Biochemist: Which surface of our target, a histidine phosphatase family protein from a Bacteroidales bacterium, does this nanobody cover? I number each chain sequentially, without an antibody scheme.

The target: MAYKELFVLRHAKSSWDEPDKDDIDRALTTRGINDAYSMANRLIKHLKEVDLIVTSHANRAMHTSTIFAGVIGYPFEKIKITSRIYEVSEIQLSTLVKELPEDLTRILIVGHNPTFTYYVNRYLLKSIDNIPTAGIVGMSFNTASWKDISRENLQSSFFEFPKKEQ

The starting nanobody: DVQLVESGGGLVQPGGSLRLSCAASGDPGSVDEWGWYRQAPGKQRELVATIDEGGSTNYADSVKGRFTISRDNAKNTVYLQMNSLRPEDTAVYYCNAELRPSPNRVANYWGQGTLVTVSS

Predicted complex (target, then binder):
């Protein structure tokens, strides 16, 4: 049965404590690093065999991606970094996803709100209010092509996020 | 992994009845909410009815009094009894199961759909 599976991960918690630092360079907090490790370990069954990790080039997204890759055993040199996920609309993000390699089945994208929340709600009939930092939405589509993913062929989804009492 | 399979669709005359079934495979455990949705050609998928773990039901206004949702926990199955069918009920009917396996995780599963045609 042909399918495509997309994992949509919002970067982990980052700091505003350095006001002179450009937004793109803001670092993860200690809490963010811990959450990223915790979430990667909780999700290893879903993410173990992803074909591709694509990340925003923002520091917080790249760092989050590196943590996940390390936990799930994904080679660091194969992480694809792009500027096409940073400060983009959900329509622009949709274009990027529909251009993903058709021979790849399971893809993790790492990026930012509000775009990521708006983007997943294009597919989730039961929409969510917000993807928190280090939160992830997984969507499985019954189709052979990234160009054809739609609400109509969404077979299953999950939404998972860090525990509040960390 | 959970898979949902709908059955019971078909062609029926206006005023007729059909009973839809949706069975879950893969042992879903405790399903937080079952739902029936439908999609007519050229339209968005819309809610028809839900039943939660406590047995509370909800119906779209267009089907109240005509449709009844029920469940059989032992069989991991949800049903939709559709009476007094009208041509505007023609659609593909989809089953949904929503699971909450932990406070920090929500999962949704959809069936492939079963066609209901109400036509003279």
């Amino acid at each position: 049965m042909a399918y495509k599976e997309l994992f949509v991960l919002r970067h982990a918690k980052s700091s505003w404590d350095e006001p002179d630092k450009d937004d793109i360079d803001r670092a993860l907090t200690t809490r963010g690093i811990n959450d990223a490790y915790s979430m990667a370990n909780r999700l290893i069954k879903h993410l173990k065999e992803v074909d591709l990790i694509v990340t925003s080039h923002a520091n917080r997204a790249m760092h989050t991606s590196t943590i996940f890759a390390g936990v799930i055993g994904y080679p660091f040199e194969k992480i694809k970094i792009t500027s096409r996920i940073y400060e983009v609309s959900e329509i622009q993000l949709s274009t990027l996803v529909k251009e993903l390699p058709e021979d790849l089945t399971r893809i993790l994208i790492v990026g930012h709100n509000p775009t990521f929340t708006y983007y997943v709600n294009r597919y989730l009939l039961k929409s969510i209010d917000n993807i928190p930092t280090a939160g992830i939405v997984g969507m499985s589509f019954n189709t052979a092509s990234w160009k054809d993913i739609s609400r109509e062929n969404l077979q299953s989804s999950f939404f998972e996020f860090p525990k509040k009492e960390q | 992994d959970v898979q949902l399979v709908e059955s019971g669709g078909g062609l029926v005359q206006p005023g007729g009845s059909l009973r839809l079934s949706c069975a879950a495979s893969g042992d879903p455990g405790s399903v937080d909410e079952w739902g029936w949705y439908r999609q007519a050609p050229g339209k968005q998928r819309e809610l028809v009815a839900t039943i939660d773990e406590g047995g509370s039901t909800n119906y779209a206004d267009s089907v109240k009094g005509r449709f009844t949702i029920s469940r059989d926990n032992a069989k991991n199955t949800v049903y939709l009894q559709m009476n007094s069918l009208r041509p505007e009920d023609t659609a593909v009917y989809y089953c949904n199961a929503e699971l909450r396996p932990s406070p920090n995780r929500v999962a949704n599963y959809w069936g492939q759909g079963t066609l209901v045609t109400v036509s003279s």

Structural biologist: Mostly a strand near the target's C-terminus, Gln155 to Glu160, with the following loop and a neighboring patch at Leu125 and Lys126. The nanobody's CDR3 runs alongside that strand, pairing backbone to backbone, while its Glu33 and Glu98 form salt bridges with the target's Lys126. All structures here are computed, so every effect on binding is a prediction, not a measurement. The best design at any point serves as the reference.

Biochemist: Is Asn104Lys+Arg105Lys, in CDR3, predicted to be deleterious to binding?

Structural biologist: Yes, severely. In the reference, Asn104 makes a backbone hydrogen bond with the target's Phe161 and rests against Phe161 and Lys163. Arg105 lies over the target's Phe158 and Glu160, forming a salt bridge with Glu160 and a hydrogen bond to His46. The double lysine design finds no reliable placement, so I cannot divide the blame.

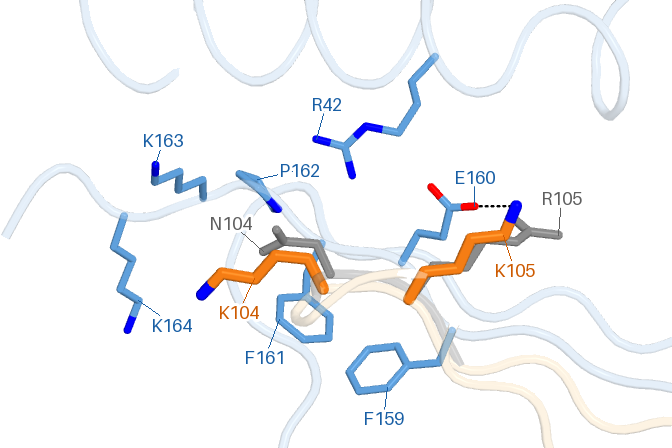
Asn104Lys+Arg105Lys near the target's Glu160, Phe161 and Lys163, with old side chains gray, new ones orange and target residues blue. These views use one predicted model apiece and draw its polar contacts as dashes; only those that persist from model to model count as bonds in the text.

Biochemist: If Tyr109Thr were the only difference from the reference, would predicted binding remain the same?

Structural biologist: No, it would decrease sharply. Tyr109, late in CDR3, leans on the target's Ser156, and with threonine the complex becomes uncertain. Perhaps this version of the loop relies on the ring for support.

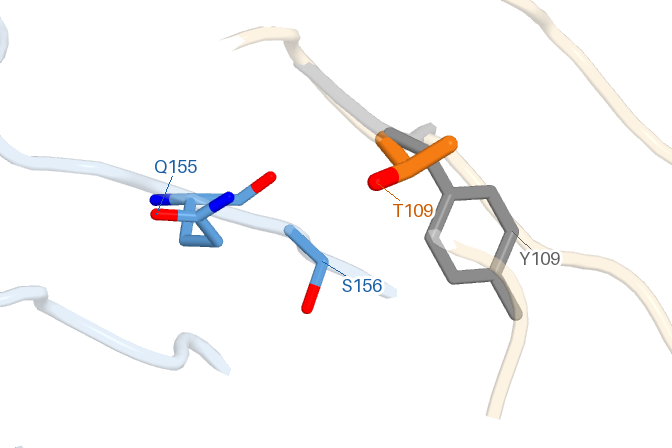
Tyr109Thr, overlaid on the reference pose, beside the target's Gln155 and Ser156.

Biochemist: Does Asn104Asp+Ala107Gly leave binding intact in the model?

Structural biologist: No, it impairs it badly. Asn104's contacts with Phe161 and Lys163 give way to an unresolved binding mode. Ala107 only grazes the target's Ser157 and Phe158, but glycine could loosen a backbone that must lie extended. Either replacement might be responsible.

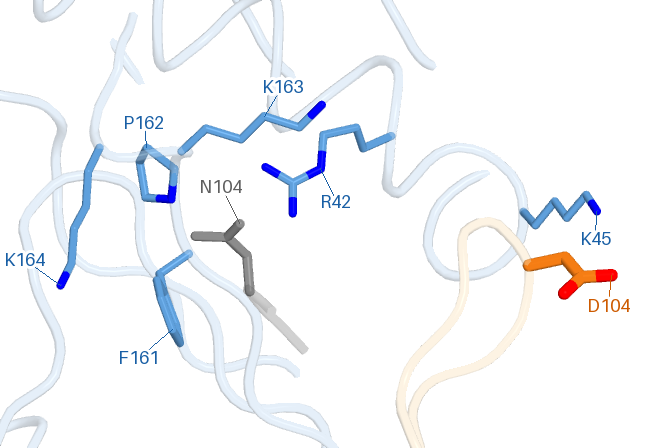
Asn104Asp, overlaid on the reference pose, near the target's Arg42, Phe161 and Lys163.

Biochemist: Is predicted binding gained or reduced with Asn96Phe+Asn104Ser+Tyr109Gln?

Structural biologist: Greatly reduced. At the base of CDR3, Phe96 trades asparagine's hydrogen bond to Lys126 for contact with Leu125. Ser104 keeps the Phe161 contacts and bonds to the target's Arg42, but leaves Lys163. Gln109 merely brushes Gln155 and Ser156. The nanobody also shifts, and its framework Arg45 comes off Leu125, so the new contacts apparently fail to compensate.

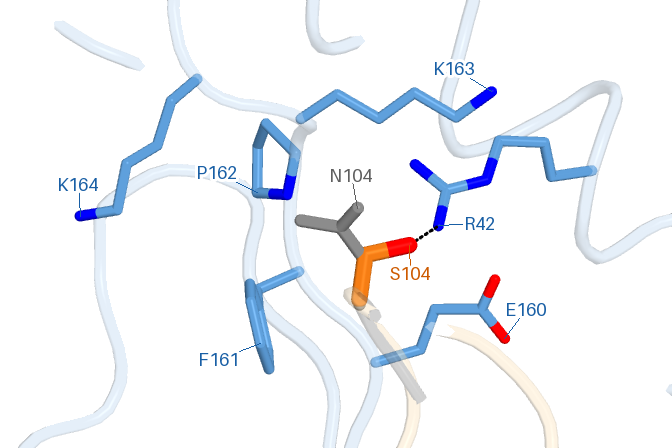
Asn104Ser with the target's Arg42, Phe161 and Lys163.

Biochemist: Tell me plainly whether Arg105Lys alone is expected to help or harm binding.

Structural biologist: It harms it, substantially. Arginine engages His46, Phe158 and Glu160, whereas lysine yields no trustworthy complex. Positive charge is evidently not enough; lysine may lack the broad, flat end that suits this surface. This replacement could by itself account for the double lysine result.

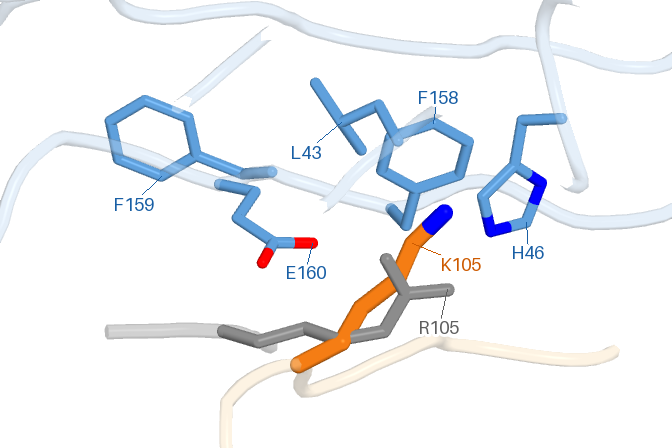
Arg105Lys, overlaid on the reference pose, near the target's His46, Phe158 and Glu160.

Biochemist: In what direction, if any, would Asn104Trp move predicted binding?

Structural biologist: Upward, and this becomes the reference. Tryptophan keeps the backbone bond to Phe161 and touches Phe161 and Lys163, just as asparagine does. I infer that its large ring covers the phenyl group and the lysine's hydrocarbon stem more fully. The nanobody's Asn108 also picks up a hydrogen bond to Lys126.

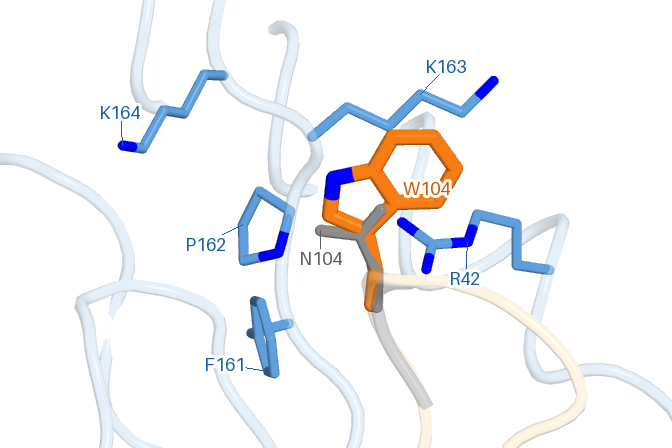
Asn104Trp beside the target's Phe161, Pro162 and Lys163.

Biochemist: Is Asn96Ser+Val106Tyr+Tyr109Arg deleterious to modeled binding?

Structural biologist: Yes, strongly, and Trp104 alone carries forward. In the reference, Asn96 bonds to Lys126, Val106 pairs with and nestles against the target's Phe159, and Tyr109 meets Ser156. The new design has no dependable pose, so its contacts cannot tell us which replacement matters.

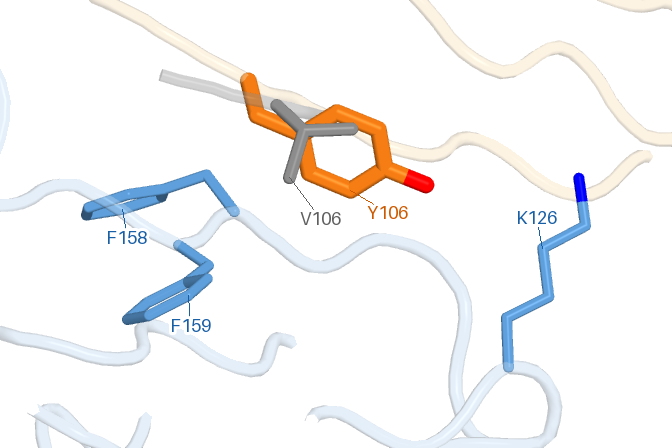
Val106Tyr, overlaid on the reference pose, near the target's Lys126, Phe158 and Phe159.

Biochemist: If Asp32Ser+Arg105Tyr were the only difference from the reference, would computed binding stay the same?

Structural biologist: No, it would increase, and both replacements join the reference. Tyr105 gives up the Glu160 salt bridge and the His46 contacts but still lies over Phe158 and Glu160. That suggests covering this patch matters more than pairing charges. Position 32, in CDR1, has no persistent target contact with either residue, though an indirect contribution remains possible.

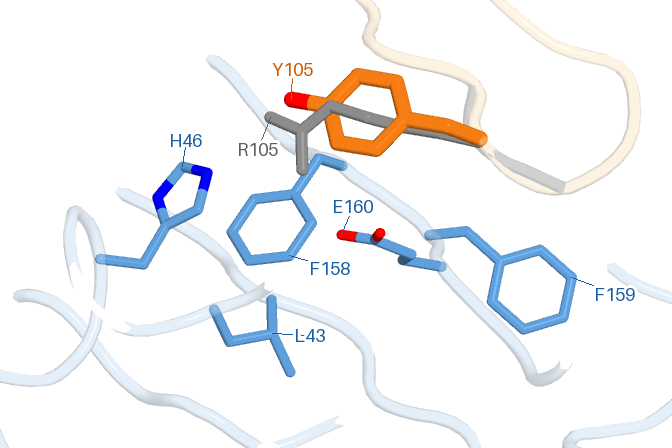
Arg105Tyr with the target's His46, Phe158 and Glu160.

Biochemist: Does Tyr105Leu+Ala107Ile+Tyr109Thr leave predicted binding intact?

Structural biologist: Yes, and it improves it, giving a new reference. Leu105 covers Phe158 and Glu160 as tyrosine does. Ile107, like alanine, only skims Ser157 and Phe158, and Thr109 has just a light touch on Gln155 and Ser156. Elsewhere, framework Tyr37 takes over from Arg45 against Leu125, and framework Trp110 gains backbone hydrogen bonding to Gln155. Asn96 loses its Lys126 bond, and Val106 its packing against Phe159.

Isoleucine and threonine both favor extended strands and might steady the loop, but no replacement is isolated. Since Tyr109Thr alone is very damaging in the starting nanobody, its effect seems to depend on its surroundings.

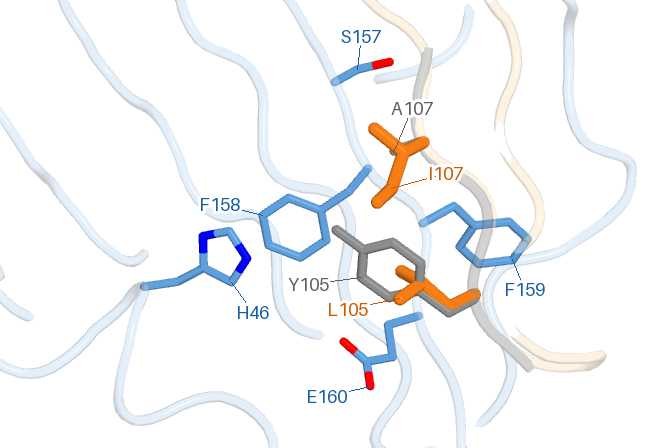
Tyr105Leu+Ala107Ile along the target's Ser157, Phe158 and Glu160.

Biochemist: With Glu33Trp+Trp104Val+Asn108Tyr, is binding expected to be gained or reduced?

Structural biologist: Reduced, by a wide margin. Trp33, in CDR1, abandons the Lys126 salt bridge and settles against Leu125. Tyr108 also reaches Leu125, keeping its backbone bond to Ser157. Val104 has tryptophan's partners but less surface to offer them. Although Thr109 now sits against Ser156, Tyr37 leaves Leu125 and framework Gln112 loses its bond to Gln155. The lost charge pair and the smaller residue 104 are both plausible costs.

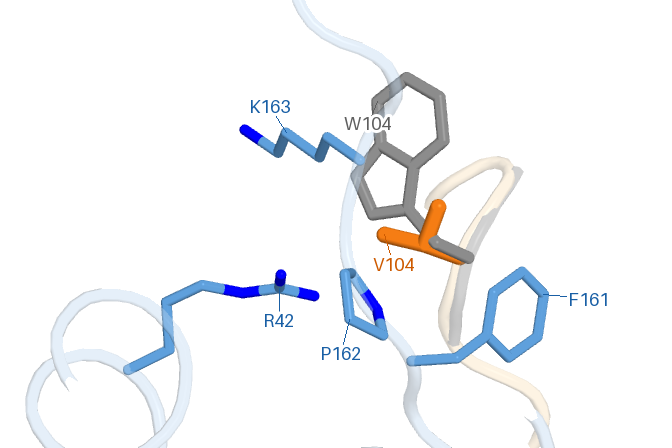
Trp104Val near the target's Phe161, Pro162 and Lys163.

Biochemist: Plainly, does Leu105Tyr+Asn108Gln help or harm in the predictions?

Structural biologist: It harms. Tyr105 keeps leucine's contacts with Phe158 and Glu160 and adds a hydrogen bond to His46, while Gln108 retains the backbone bond to Ser157. Nothing obvious is lost, so the contacts do not explain the decline.

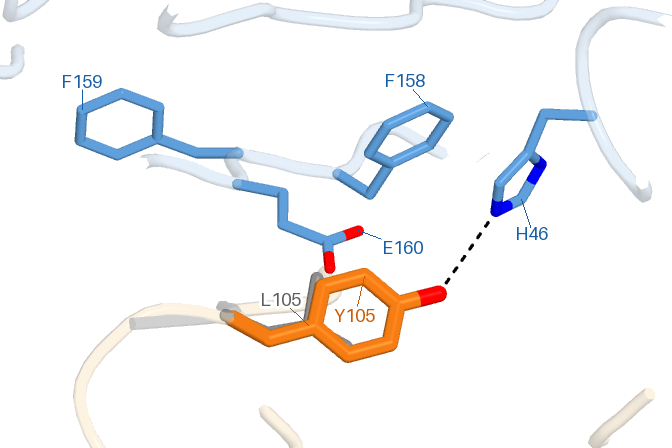
Leu105Tyr with the target's His46, Phe158 and Glu160.

Biochemist: Which way, if any, would Asn96Phe+Val106Ser move modeled binding?

Structural biologist: Downward. Phe96 presses against Leu125, which asparagine hardly reaches, and the nanobody's Glu98 gains packing against Lys126. Ser106 preserves the backbone bond to Phe159. Serine favors a strand less than valine does, which might weaken that pairing, but phenylalanine could equally be the cause.

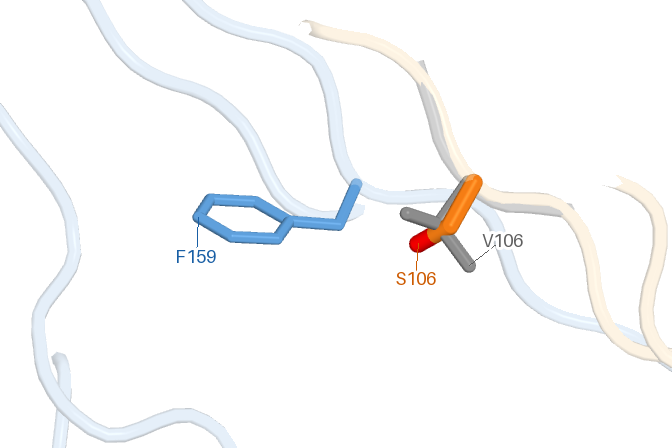
Val106Ser beside the target's Phe159.

Biochemist: Is Asn96Tyr+Thr109Asp predicted to be deleterious?

Structural biologist: Yes, markedly. Tyr96 turns a faint contact with Leu125 into a closer one, and Asp109 stays as loosely associated with Gln155 and Ser156 as threonine. Aspartate is a poor strand former, which may matter. Again an aromatic residue at 96 reaches Leu125 in a design that fares worse, though never as the sole replacement.

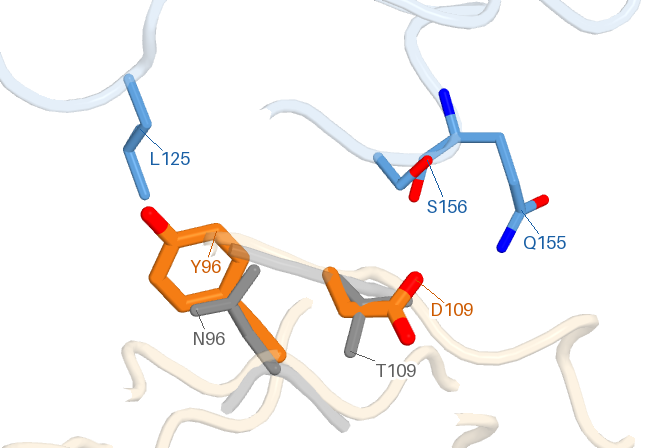
Thr109Asp+Asn96Tyr near the target's Leu125, Gln155 and Ser156.

Biochemist: Were Asn108Tyr the only difference from the reference, would predicted binding hold steady?

Structural biologist: No, it would decrease. The backbone bond to Ser157 survives, and the ring now lies against Lys126. It may intrude where the nanobody's glutamates meet that lysine, although no salt bridge is seen to break. Compact asparagine appears the better fit.

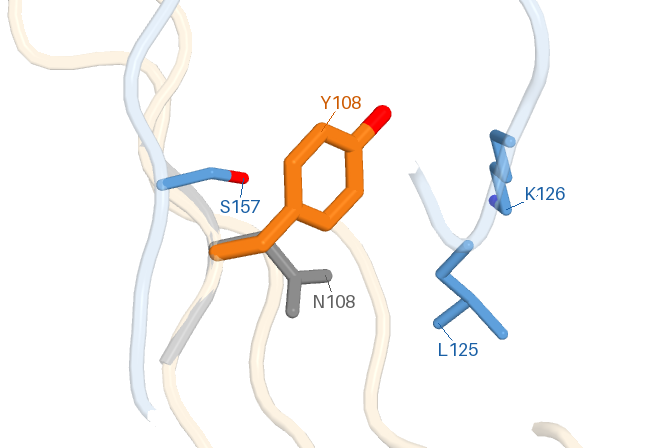
Asn108Tyr with the target's Leu125, Lys126 and Ser157.

Biochemist: Does Glu33Met+Asn96Asp leave computed binding intact?

Structural biologist: No, it impairs it greatly. Met33 cannot form glutamate's salt bridge and scarcely reaches Lys126. Asp96 loses asparagine's slight contact with Leu125 and finds no lasting partner, so its charge does not stand in for Glu33. Gln112 also loses its bond to Gln155. The missing salt bridge is a likely contributor, though not an isolated one.

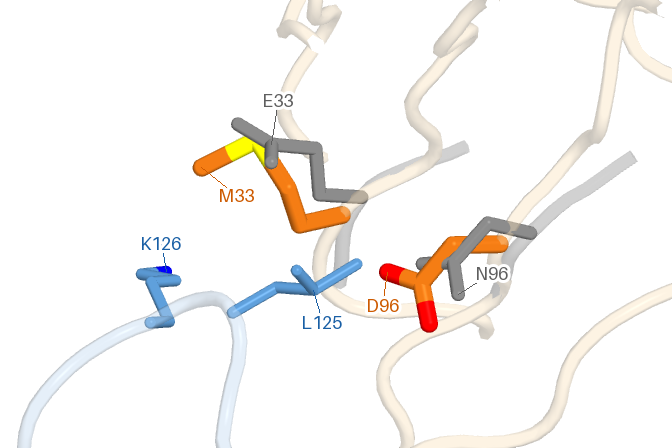
Glu33Met+Asn96Asp near the target's Leu125 and Lys126.

Biochemist: Is predicted binding gained or reduced with Leu105Tyr+Thr109Ser?

Structural biologist: Reduced considerably. Tyr105 again adds a His46 hydrogen bond while covering Phe158 and Glu160, and Ser109 brushes Gln155 and Ser156 much as threonine does. The contacts leave this unexplained. The drop exceeds that with Leu105Tyr+Asn108Gln, hinting that threonine's branched shape matters in this loop.

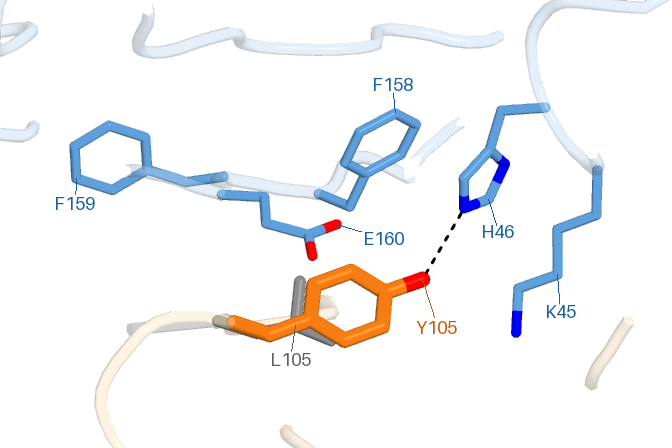
Leu105Tyr near the target's Lys45, His46, Phe158 and Glu160.

Biochemist: Which design comes out best overall?

Structural biologist: The one carrying Asp32Ser+Asn104Trp+Arg105Leu+Ala107Ile+Tyr109Thr relative to the start. It is predicted to bind far better, with a confidently modeled interface.

Its sequence: DVQLVESGGGLVQPGGSLRLSCAASGDPGSVSEWGWYRQAPGKQRELVATIDEGGSTNYADSVKGRFTISRDNAKNTVYLQMNSLRPEDTAVYYCNAELRPSPWLVINTWGQGTLVTVSS

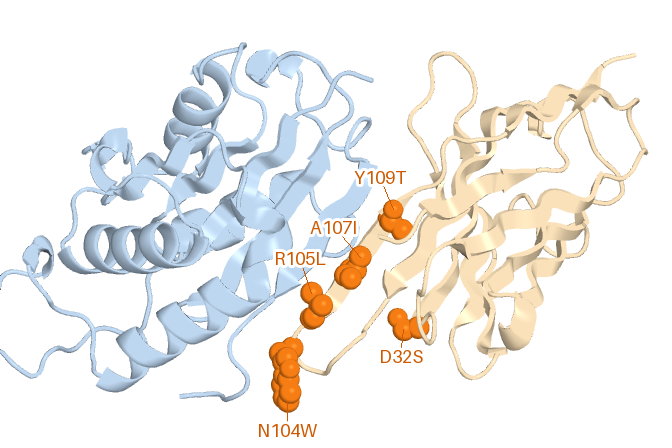
The whole final complex, with the target pale blue, the nanobody pale orange and side chains that differ from the start as orange spheres.

Biochemist: So what does this target want from a binder?

Structural biologist: The predictions favor an extended partner for its strand, with the nanobody's Trp104, Val106, Asn108 and Trp110 pairing through their backbones with the target's Phe161, Phe159, Ser157 and Gln155, respectively. They favor a large aromatic side chain at 104 against Phe161 and Lys163, and leucine at 105 over Phe158 and Glu160, where a salt bridge is dispensable. Branched residues at 106, 107 and 109 suit the best design, though their separate contributions are unresolved. Glutamates at 33 and 98 hold the target's Lys126, framework Tyr37 and Trp110 cover Leu125, and Gln112 bonds to Gln155.

They argue against lysine at 105 and tyrosine at 108. More tentatively, since these come only in combinations, they disfavor removing the charge at 33, aromatic residues at 96, serine at 106, and aspartate or serine at 109. An added hydrogen bond to His46 or extra contact with Leu125 is not, on its own, a reason to expect tighter binding.